# An antibody Fv against a Bacillaceae tungsten formylmethanofuran dehydrogenase

Target sequence, possibly a single domain of the enzyme: MRAFIVVNDDLCKGCEICVATCPTDTLSIAKEPNKKGYYPAIQHAPDQCTGCRQCALMCPEVAIKVIVEK

Starting Fv sequence: VH: QVQLQESGPGLVKPSETLSLTCTVSGGSISRQFWSWIRQPPGKGLEWIGYIFSKEYTRYNPSLKSRVTISVDTAKNQFSLNLNSVTAADTAVYYCARYGKGNPNSDYYYGTFDVWGQGTPVTVSS VL: DIVMTQSPLSLPVTPGEPASMSCRSSQSLLELPGDLLLDWYLQKPGQSPQLLIYLTSNRASGVSDRFSGSGSGTNFTLKISRVEAEDVGVYYCMQLYLGQFTFGPGTKVDIK

The site spanned two stretches of the target, Cys15 to Asp25 and Cys52 to Pro60, plus Val66. It combined nonpolar helix residues such as Ile17, Leu57 and Met58 with charged loop residues Glu16, Asp25 and Arg53. Numbering is sequential along each chain and follows no antibody scheme.

All structures were computed, and each change in binding reflects how a structure prediction model judged the variant's interface, with nothing measured. Each trial was made on the baseline, the best design up to that point.

## CDR-H2, CDR-H1 and the light-chain loops

Predicted affinity after heavy-chain Tyr56Ile with light-chain Gly99Val stood level with the baseline, so neither was kept. In CDR-H2, Tyr56 had rested against target Cys15, Ile17 and Pro60, while the shorter isoleucine reached only Cys15. In CDR-L3, valine exchanged the glycine's backbone hydrogen bond to target Leu57 for contact with Met58, which light-chain Leu96 no longer reached. Heavy-chain Pro103 met target Pro23, and gains may have offset losses.

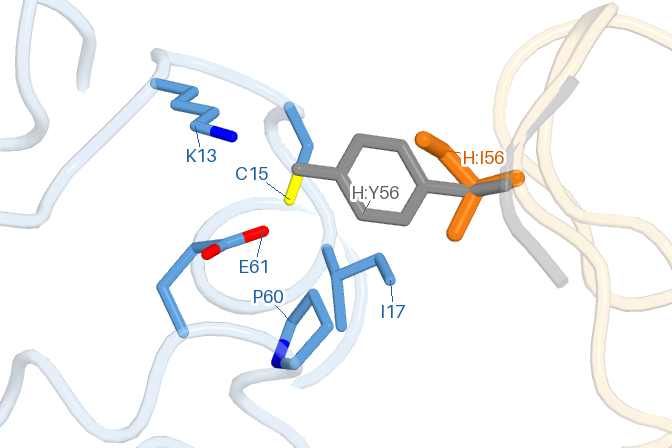
Heavy-chain Tyr56Ile near target Cys15, Ile17 and Pro60, with the old side chain gray, the new one orange and target residues blue. Dashes in these pictures mark polar contacts in a single prediction; the text counts only contacts that most of the models share.

Light-chain Leu32Phe gave a worse predicted binder and was dropped. This CDR-L1 leucine had lain against target Arg53. The variant could not be placed reliably on the target, so its contacts offered no explanation, though the ring may have been too bulky.

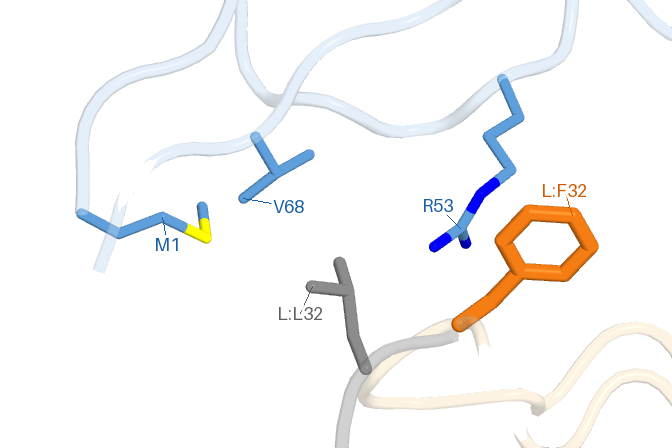
Light-chain Leu32Phe near target Met1, Arg53 and Val68, with the variant laid onto the earlier pose.

Heavy-chain Tyr56Trp left the modelled interaction essentially alone, and the baseline stayed. Despite its size, tryptophan kept only the contact with target Cys15, giving up Ile17 and Pro60. Possibly in compensation, light-chain Leu37 reached target Leu57, and light-chain Leu98 touched Val62 and formed a backbone hydrogen bond with Leu57.

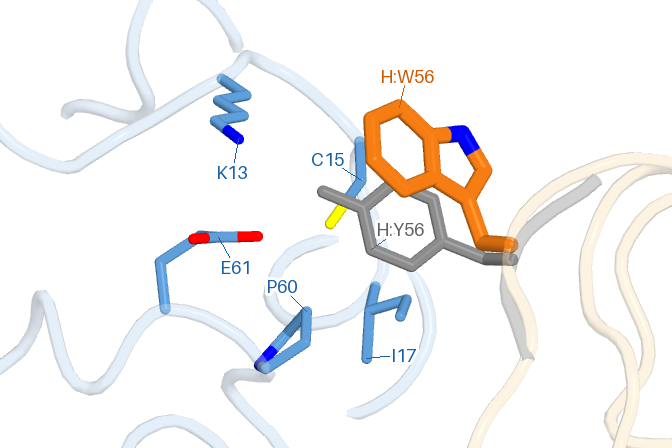
Heavy-chain Tyr56Trp near target Cys15, Ile17 and Pro60.

Computed affinity after heavy-chain Arg31Lys with light-chain Leu29Phe matched the baseline, and the pair was set aside. Arg31, in CDR-H1, had formed a salt bridge with target Glu16, which lysine only grazed despite having the same charge. Light-chain position 29 made no lasting contact in either form, while light-chain Leu37 again reached target Leu57. The salt bridge appeared dispensable in this setting.

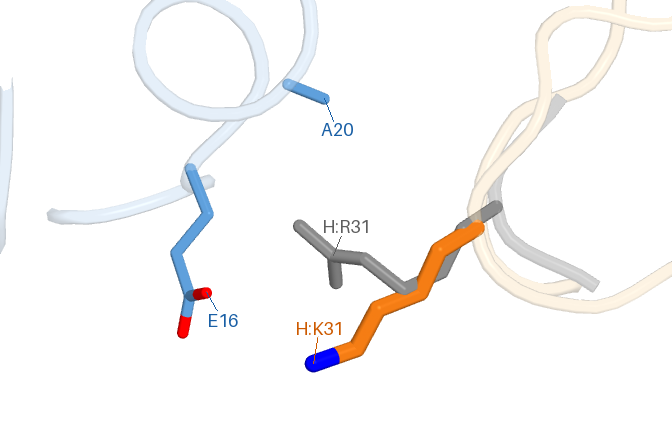
Heavy-chain Arg31Lys near target Glu16 and Ala20.

Light-chain Leu32Pro brought no predicted change in binding and was not retained. Proline lost the contact with target Arg53, and light-chain Leu37 picked up target Leu57. Since losing Arg53 was tolerated, phenylalanine's earlier penalty more likely came from its bulk.

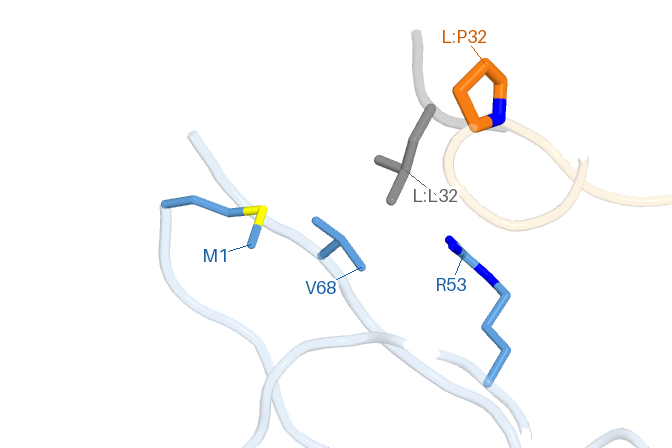
Light-chain Leu32Pro near target Met1, Arg53 and Val68.

Light-chain Glu31Ile with Asp35Trp left the predicted interaction about as strong as before, and neither was adopted. Both acidic CDR-L1 residues had only brushed target Arg53. Isoleucine now met target Cys52 and tryptophan covered Pro23, Thr50 and Cys52, but light-chain Leu96 lost target Met58. The added nonpolar contact brought no net benefit.

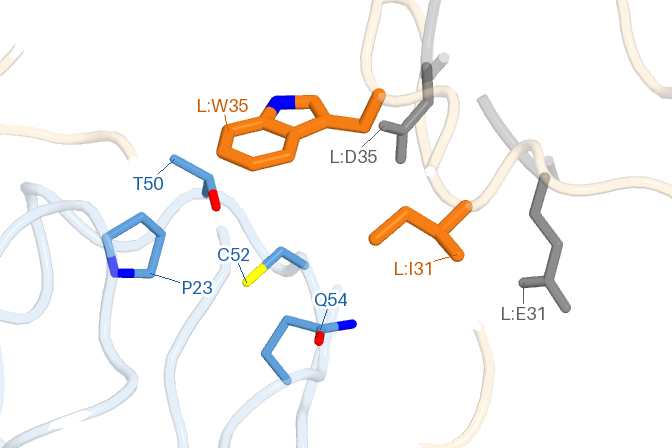
Light-chain Glu31Ile and Asp35Trp near target Pro23, Thr50 and Cys52, with the old binder laid onto the new pose.

## The surface facing Ile17 and Met58

Predicted affinity after heavy-chain Phe33Ile rose above the baseline, and this variant replaced it. The CDR-H1 phenylalanine had pressed against target Ile17 and Met58, whereas isoleucine only skimmed them and Thr21. Heavy-chain Tyr56 also lost Ile17. However, light-chain Phe101 gained target Met58, and light-chain Leu37 and Leu98 engaged Leu57. Removing the ring may have let the light chain settle closer to that helix.

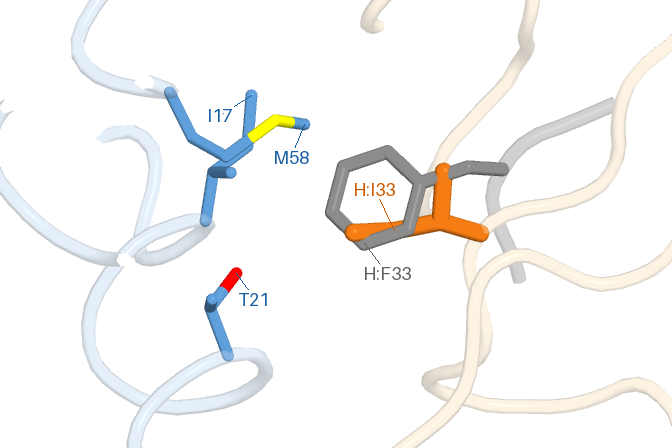
Heavy-chain Phe33Ile near target Ile17, Thr21 and Met58.

Heavy-chain Phe52Met made a weaker binder in the model and was discarded. Methionine preserved this CDR-H2 position's contacts with target Glu16 and Ile17 but missed Ala20, while heavy-chain Tyr109 gained target Gln54. A flat, rigid ring probably covered this patch better than a flexible chain.

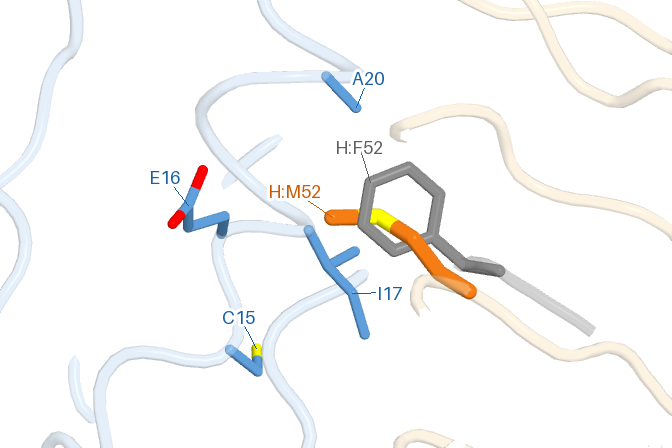
Heavy-chain Phe52Met near target Glu16, Ile17 and Ala20.

Heavy-chain Tyr50Ser with light-chain Leu98Gln strengthened the predicted interaction, and both entered the baseline. Serine gave up the CDR-H2 tyrosine's contacts with target Ile17 and Met58. In CDR-L3, glutamine kept the backbone bond to target Leu57 and the contact with Val62, and added a hydrogen bond to the Pro60 backbone, plausibly through its amide.

The pose also shifted. Heavy-chain Arg31 switched from target Glu16 to Asp25, heavy-chain Phe52 left Glu16 and Ala20 for Met58, and heavy-chain Tyr56 hydrogen-bonded to Glu16. Neither substitution was tested alone, so the credit could not be divided.

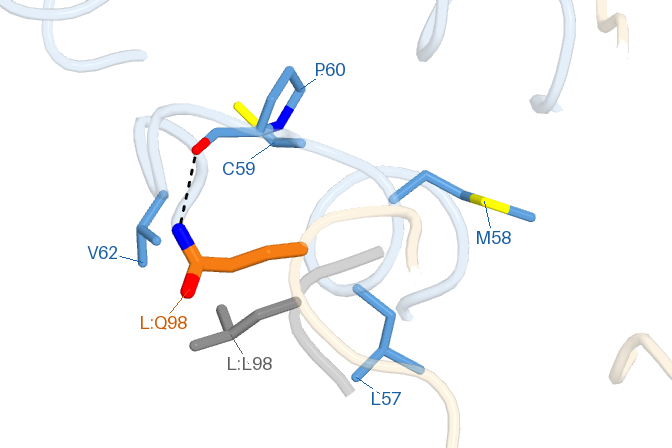
Light-chain Leu98Gln near target Leu57, Pro60 and Val62.

## CDR-H3 and the neighbouring heavy-chain loops

Predicted affinity after heavy-chain Tyr98Thr fell far below the baseline, which was retained. This CDR-H3 tyrosine had hydrogen-bonded to target Gln54 while lying against Met58. With threonine, the model found no dependable arrangement of the complex. A hydroxyl on so short a side chain presumably could not do both jobs.

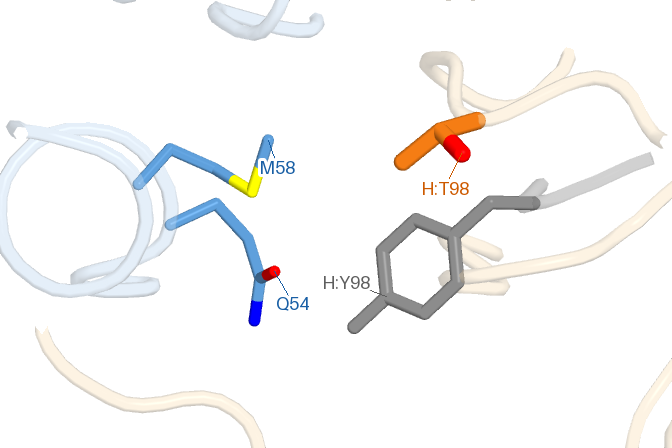
Heavy-chain Tyr98Thr near target Gln54 and Met58.

Heavy-chain Arg31Tyr with Tyr98Arg gave a much poorer predicted binder and was rejected. The pair removed the arginine that bridged to target Asp25 and the tyrosine that engaged Gln54 and Met58, and the resulting pose was uncertain. Losing the tyrosine might have sufficed, but the two effects were not separated.

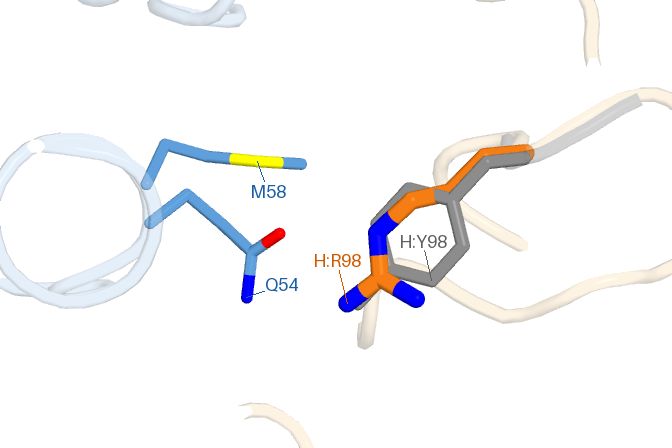
Heavy-chain Tyr98Arg near target Gln54 and Met58, with the variant laid onto the earlier pose.

Heavy-chain Tyr98Met greatly weakened the computed interaction and was also dropped. Again no trustworthy pose emerged. Methionine offered nonpolar bulk suited to target Met58 but no hydroxyl for Gln54. Together, the replacements suggested that this position needed both a ring and a polar tip.

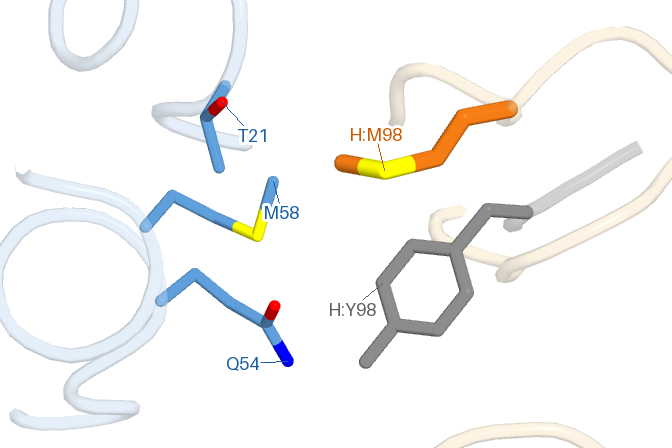
Heavy-chain Tyr98Met near target Thr21, Gln54 and Met58.

Modelled affinity after heavy-chain Tyr56Phe with Tyr108Asp was on a par with the baseline, so neither carried forward. Phenylalanine still touched target Cys15 and Glu16 but, lacking a hydroxyl, lost the hydrogen bond to Glu16. In CDR-H3, aspartate kept target Pro23 and relinquished Thr24 and Thr50. The pose moved and heavy-chain Phe52 regained target Ala20, perhaps offsetting those losses.

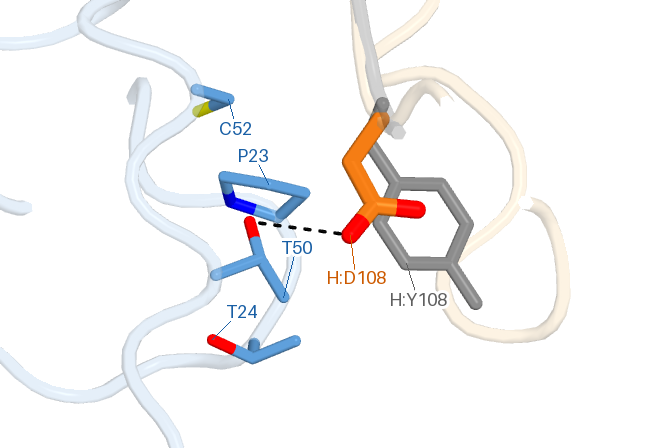
Heavy-chain Tyr108Asp near target Pro23, Thr24 and Thr50.

Heavy-chain Gly110Leu produced a worse predicted binder and was not kept. The CDR-H3 glycine had hardly reached target Gln54. Leucine formed a backbone hydrogen bond to it and leaned on Thr21, while heavy-chain Phe52 gained target Ala20. But heavy-chain Arg31, Tyr56 and Lys100 lost polar links to target Asp25, Glu16 and the Ala20 backbone, respectively. Leucine may have been too large to fit without disturbing the interface.

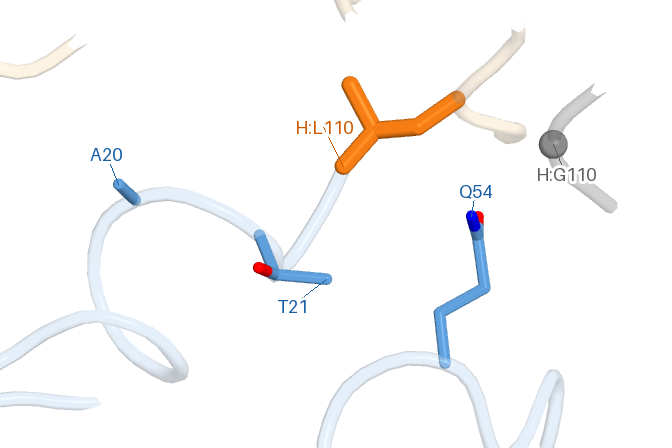
Heavy-chain Gly110Leu near target Ala20, Thr21 and Gln54.

Heavy-chain Tyr56Pro weakened the predicted interaction, leaving the baseline in place. Proline lost touch with target Cys15 and Glu16, and heavy-chain Arg58 lost target Ile17. Heavy-chain Arg31 and Phe52 returned to target Glu16 from Asp25 and Met58, and heavy-chain Ile33 gained Met58. Every tolerated residue at position 56 had reached target Cys15, so that loss, or proline's constraint on the loop, was a plausible cause.

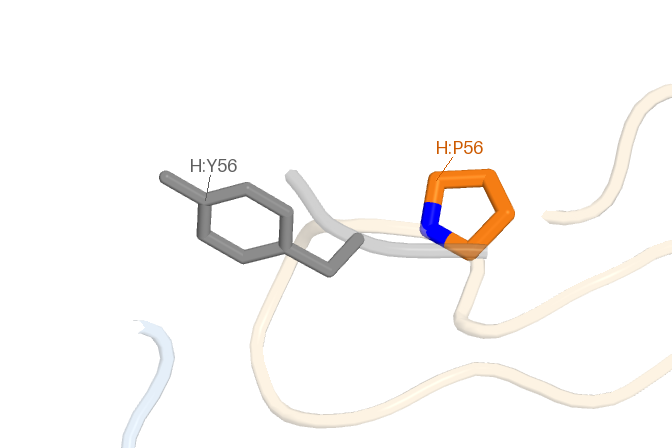
Heavy-chain Tyr56Pro, with the old binder laid onto the new pose and no target residue close enough to draw.

Predicted affinity after heavy-chain Gly110Thr stood far above the baseline, and the substitution was adopted. Like leucine, threonine made the backbone hydrogen bond to target Gln54 that glycine had lacked, but it also hydrogen-bonded to the Thr21 backbone. Its smaller size and hydroxyl probably explained the difference.

The pose shifted as well. Heavy-chain Arg31 and Phe52 moved to target Glu16 from Asp25 and Met58, heavy-chain Ile33 met Met58, and heavy-chain Tyr56 lost its bond to Glu16. Similar rearrangements had accompanied Tyr56Pro, so they were unlikely to explain the gain alone.

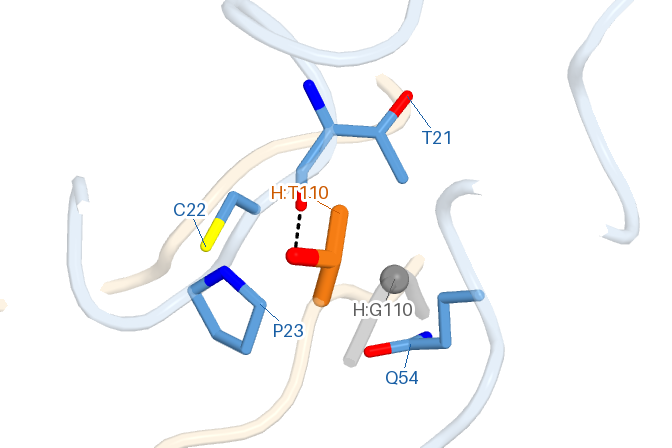
Heavy-chain Gly110Thr near target Thr21, Cys22 and Gln54, with the old binder laid onto the new pose.

## CDR-L3 and CDR-H2 around Met58

Heavy-chain Tyr56Trp with light-chain Phe101Trp gave a far worse predicted binder, and both were discarded. Heavy-chain Trp56 left target Cys15, kept Ile17, reached Met58 and Pro60, and hydrogen-bonded to the Met58 backbone. In CDR-L3, Trp101 still touched Met58. Heavy-chain Ile33 gained target Ile17, but heavy-chain Lys100 and Tyr108 lost packing against target Cys22 and Thr24, and light-chain Leu96 lost Leu57.

Two large rings may have crowded Met58. Tyr56Trp had been neutral on an earlier baseline, but that did not establish which substitution was responsible here.

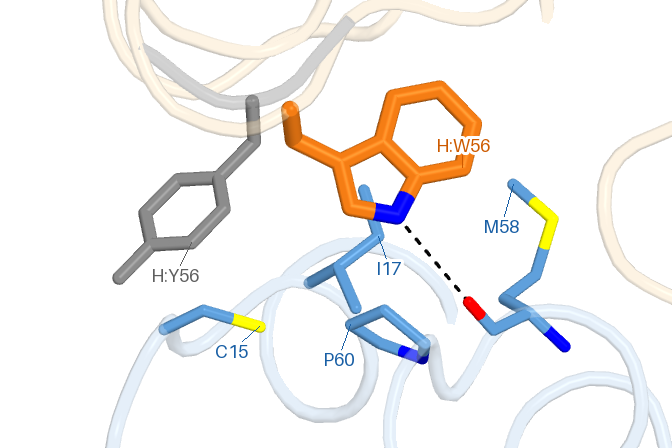
Heavy-chain Tyr56Trp near target Cys15, Ile17, Met58 and Pro60.

Light-chain Phe101Lys sharply weakened the modelled interaction and was not kept. Lysine made only glancing contact with target Met58, where the ring had rested. Heavy-chain Ile33 and Tyr98 also lost Met58, and heavy-chain Lys100 lost packing against target Cys22. A flexible, charged side chain apparently disrupted the nonpolar cluster around the methionine.

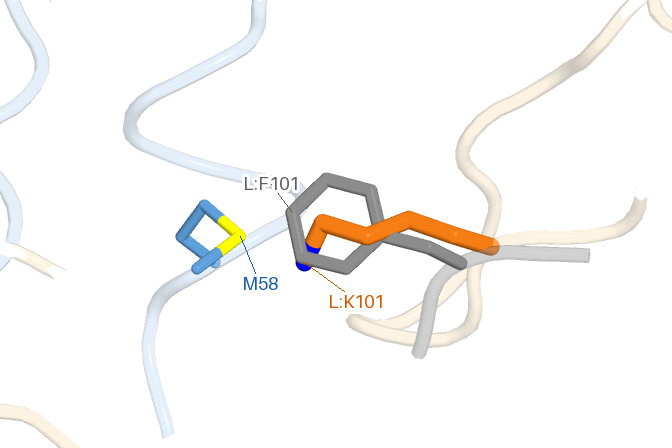
Light-chain Phe101Lys near target Met58.

## The resulting interface

The best design carried heavy-chain Phe33Ile, Tyr50Ser and Gly110Thr with light-chain Leu98Gln. It was predicted to bind far better than the starting Fv, with a confidently modelled interface.

Final sequence: VH: QVQLQESGPGLVKPSETLSLTCTVSGGSISRQIWSWIRQPPGKGLEWIGSIFSKEYTRYNPSLKSRVTISVDTAKNQFSLNLNSVTAADTAVYYCARYGKGNPNSDYYYTTFDVWGQGTPVTVSS VL: DIVMTQSPLSLPVTPGEPASMSCRSSQSLLELPGDLLLDWYLQKPGQSPQLLIYLTSNRASGVSDRFSGSGSGTNFTLKISRVEAEDVGVYYCMQLYQGQFTFGPGTKVDIK

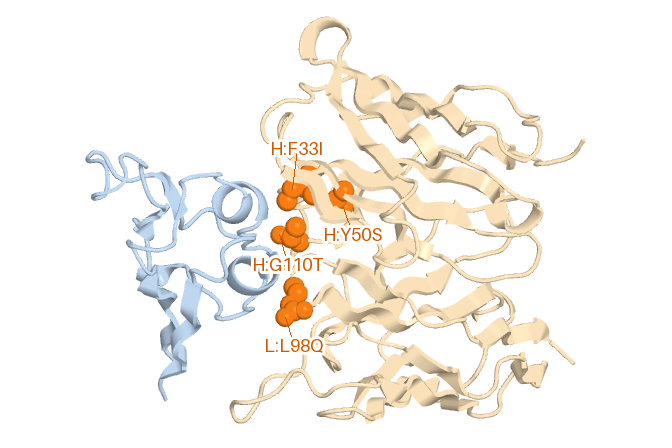
The whole final complex, with the target pale blue, the binder pale orange and side chains that differ from the start as orange spheres.

The predictions favored a close-fitting nonpolar surround for target Leu57 and Met58, supplied by heavy-chain Ile33 and Tyr98 and light-chain Leu37, Leu96 and Phe101, with a backbone bond from light-chain Gly99 to Leu57. They favored tyrosine at heavy-chain 98 for target Gln54 and Met58, a small hydroxyl-bearing residue at heavy-chain 110 for the target Thr21 backbone, and an aromatic ring at heavy-chain 52 over target Glu16, Ile17 and Ala20.

Heavy-chain Arg31 and Lys100 supplied positive charges for target Glu16 and Asp25. Lys100 also bonded to the target Val19 and Cys22 backbones, though it was never varied. Heavy-chain Ser50 and light-chain Gln98 were supported only as a pair, and neither was among the final model's main contacts.

The predictions argued against replacing heavy-chain Tyr98 or placing methionine at heavy-chain 52, proline at 56 or leucine at 110. They also disfavored phenylalanine at light-chain 32, and lysine or paired tryptophans beside target Met58. Larger nonpolar side chains did not by themselves improve predicted binding, and the greatest gain came from a small residue able to hydrogen-bond to the target's backbone.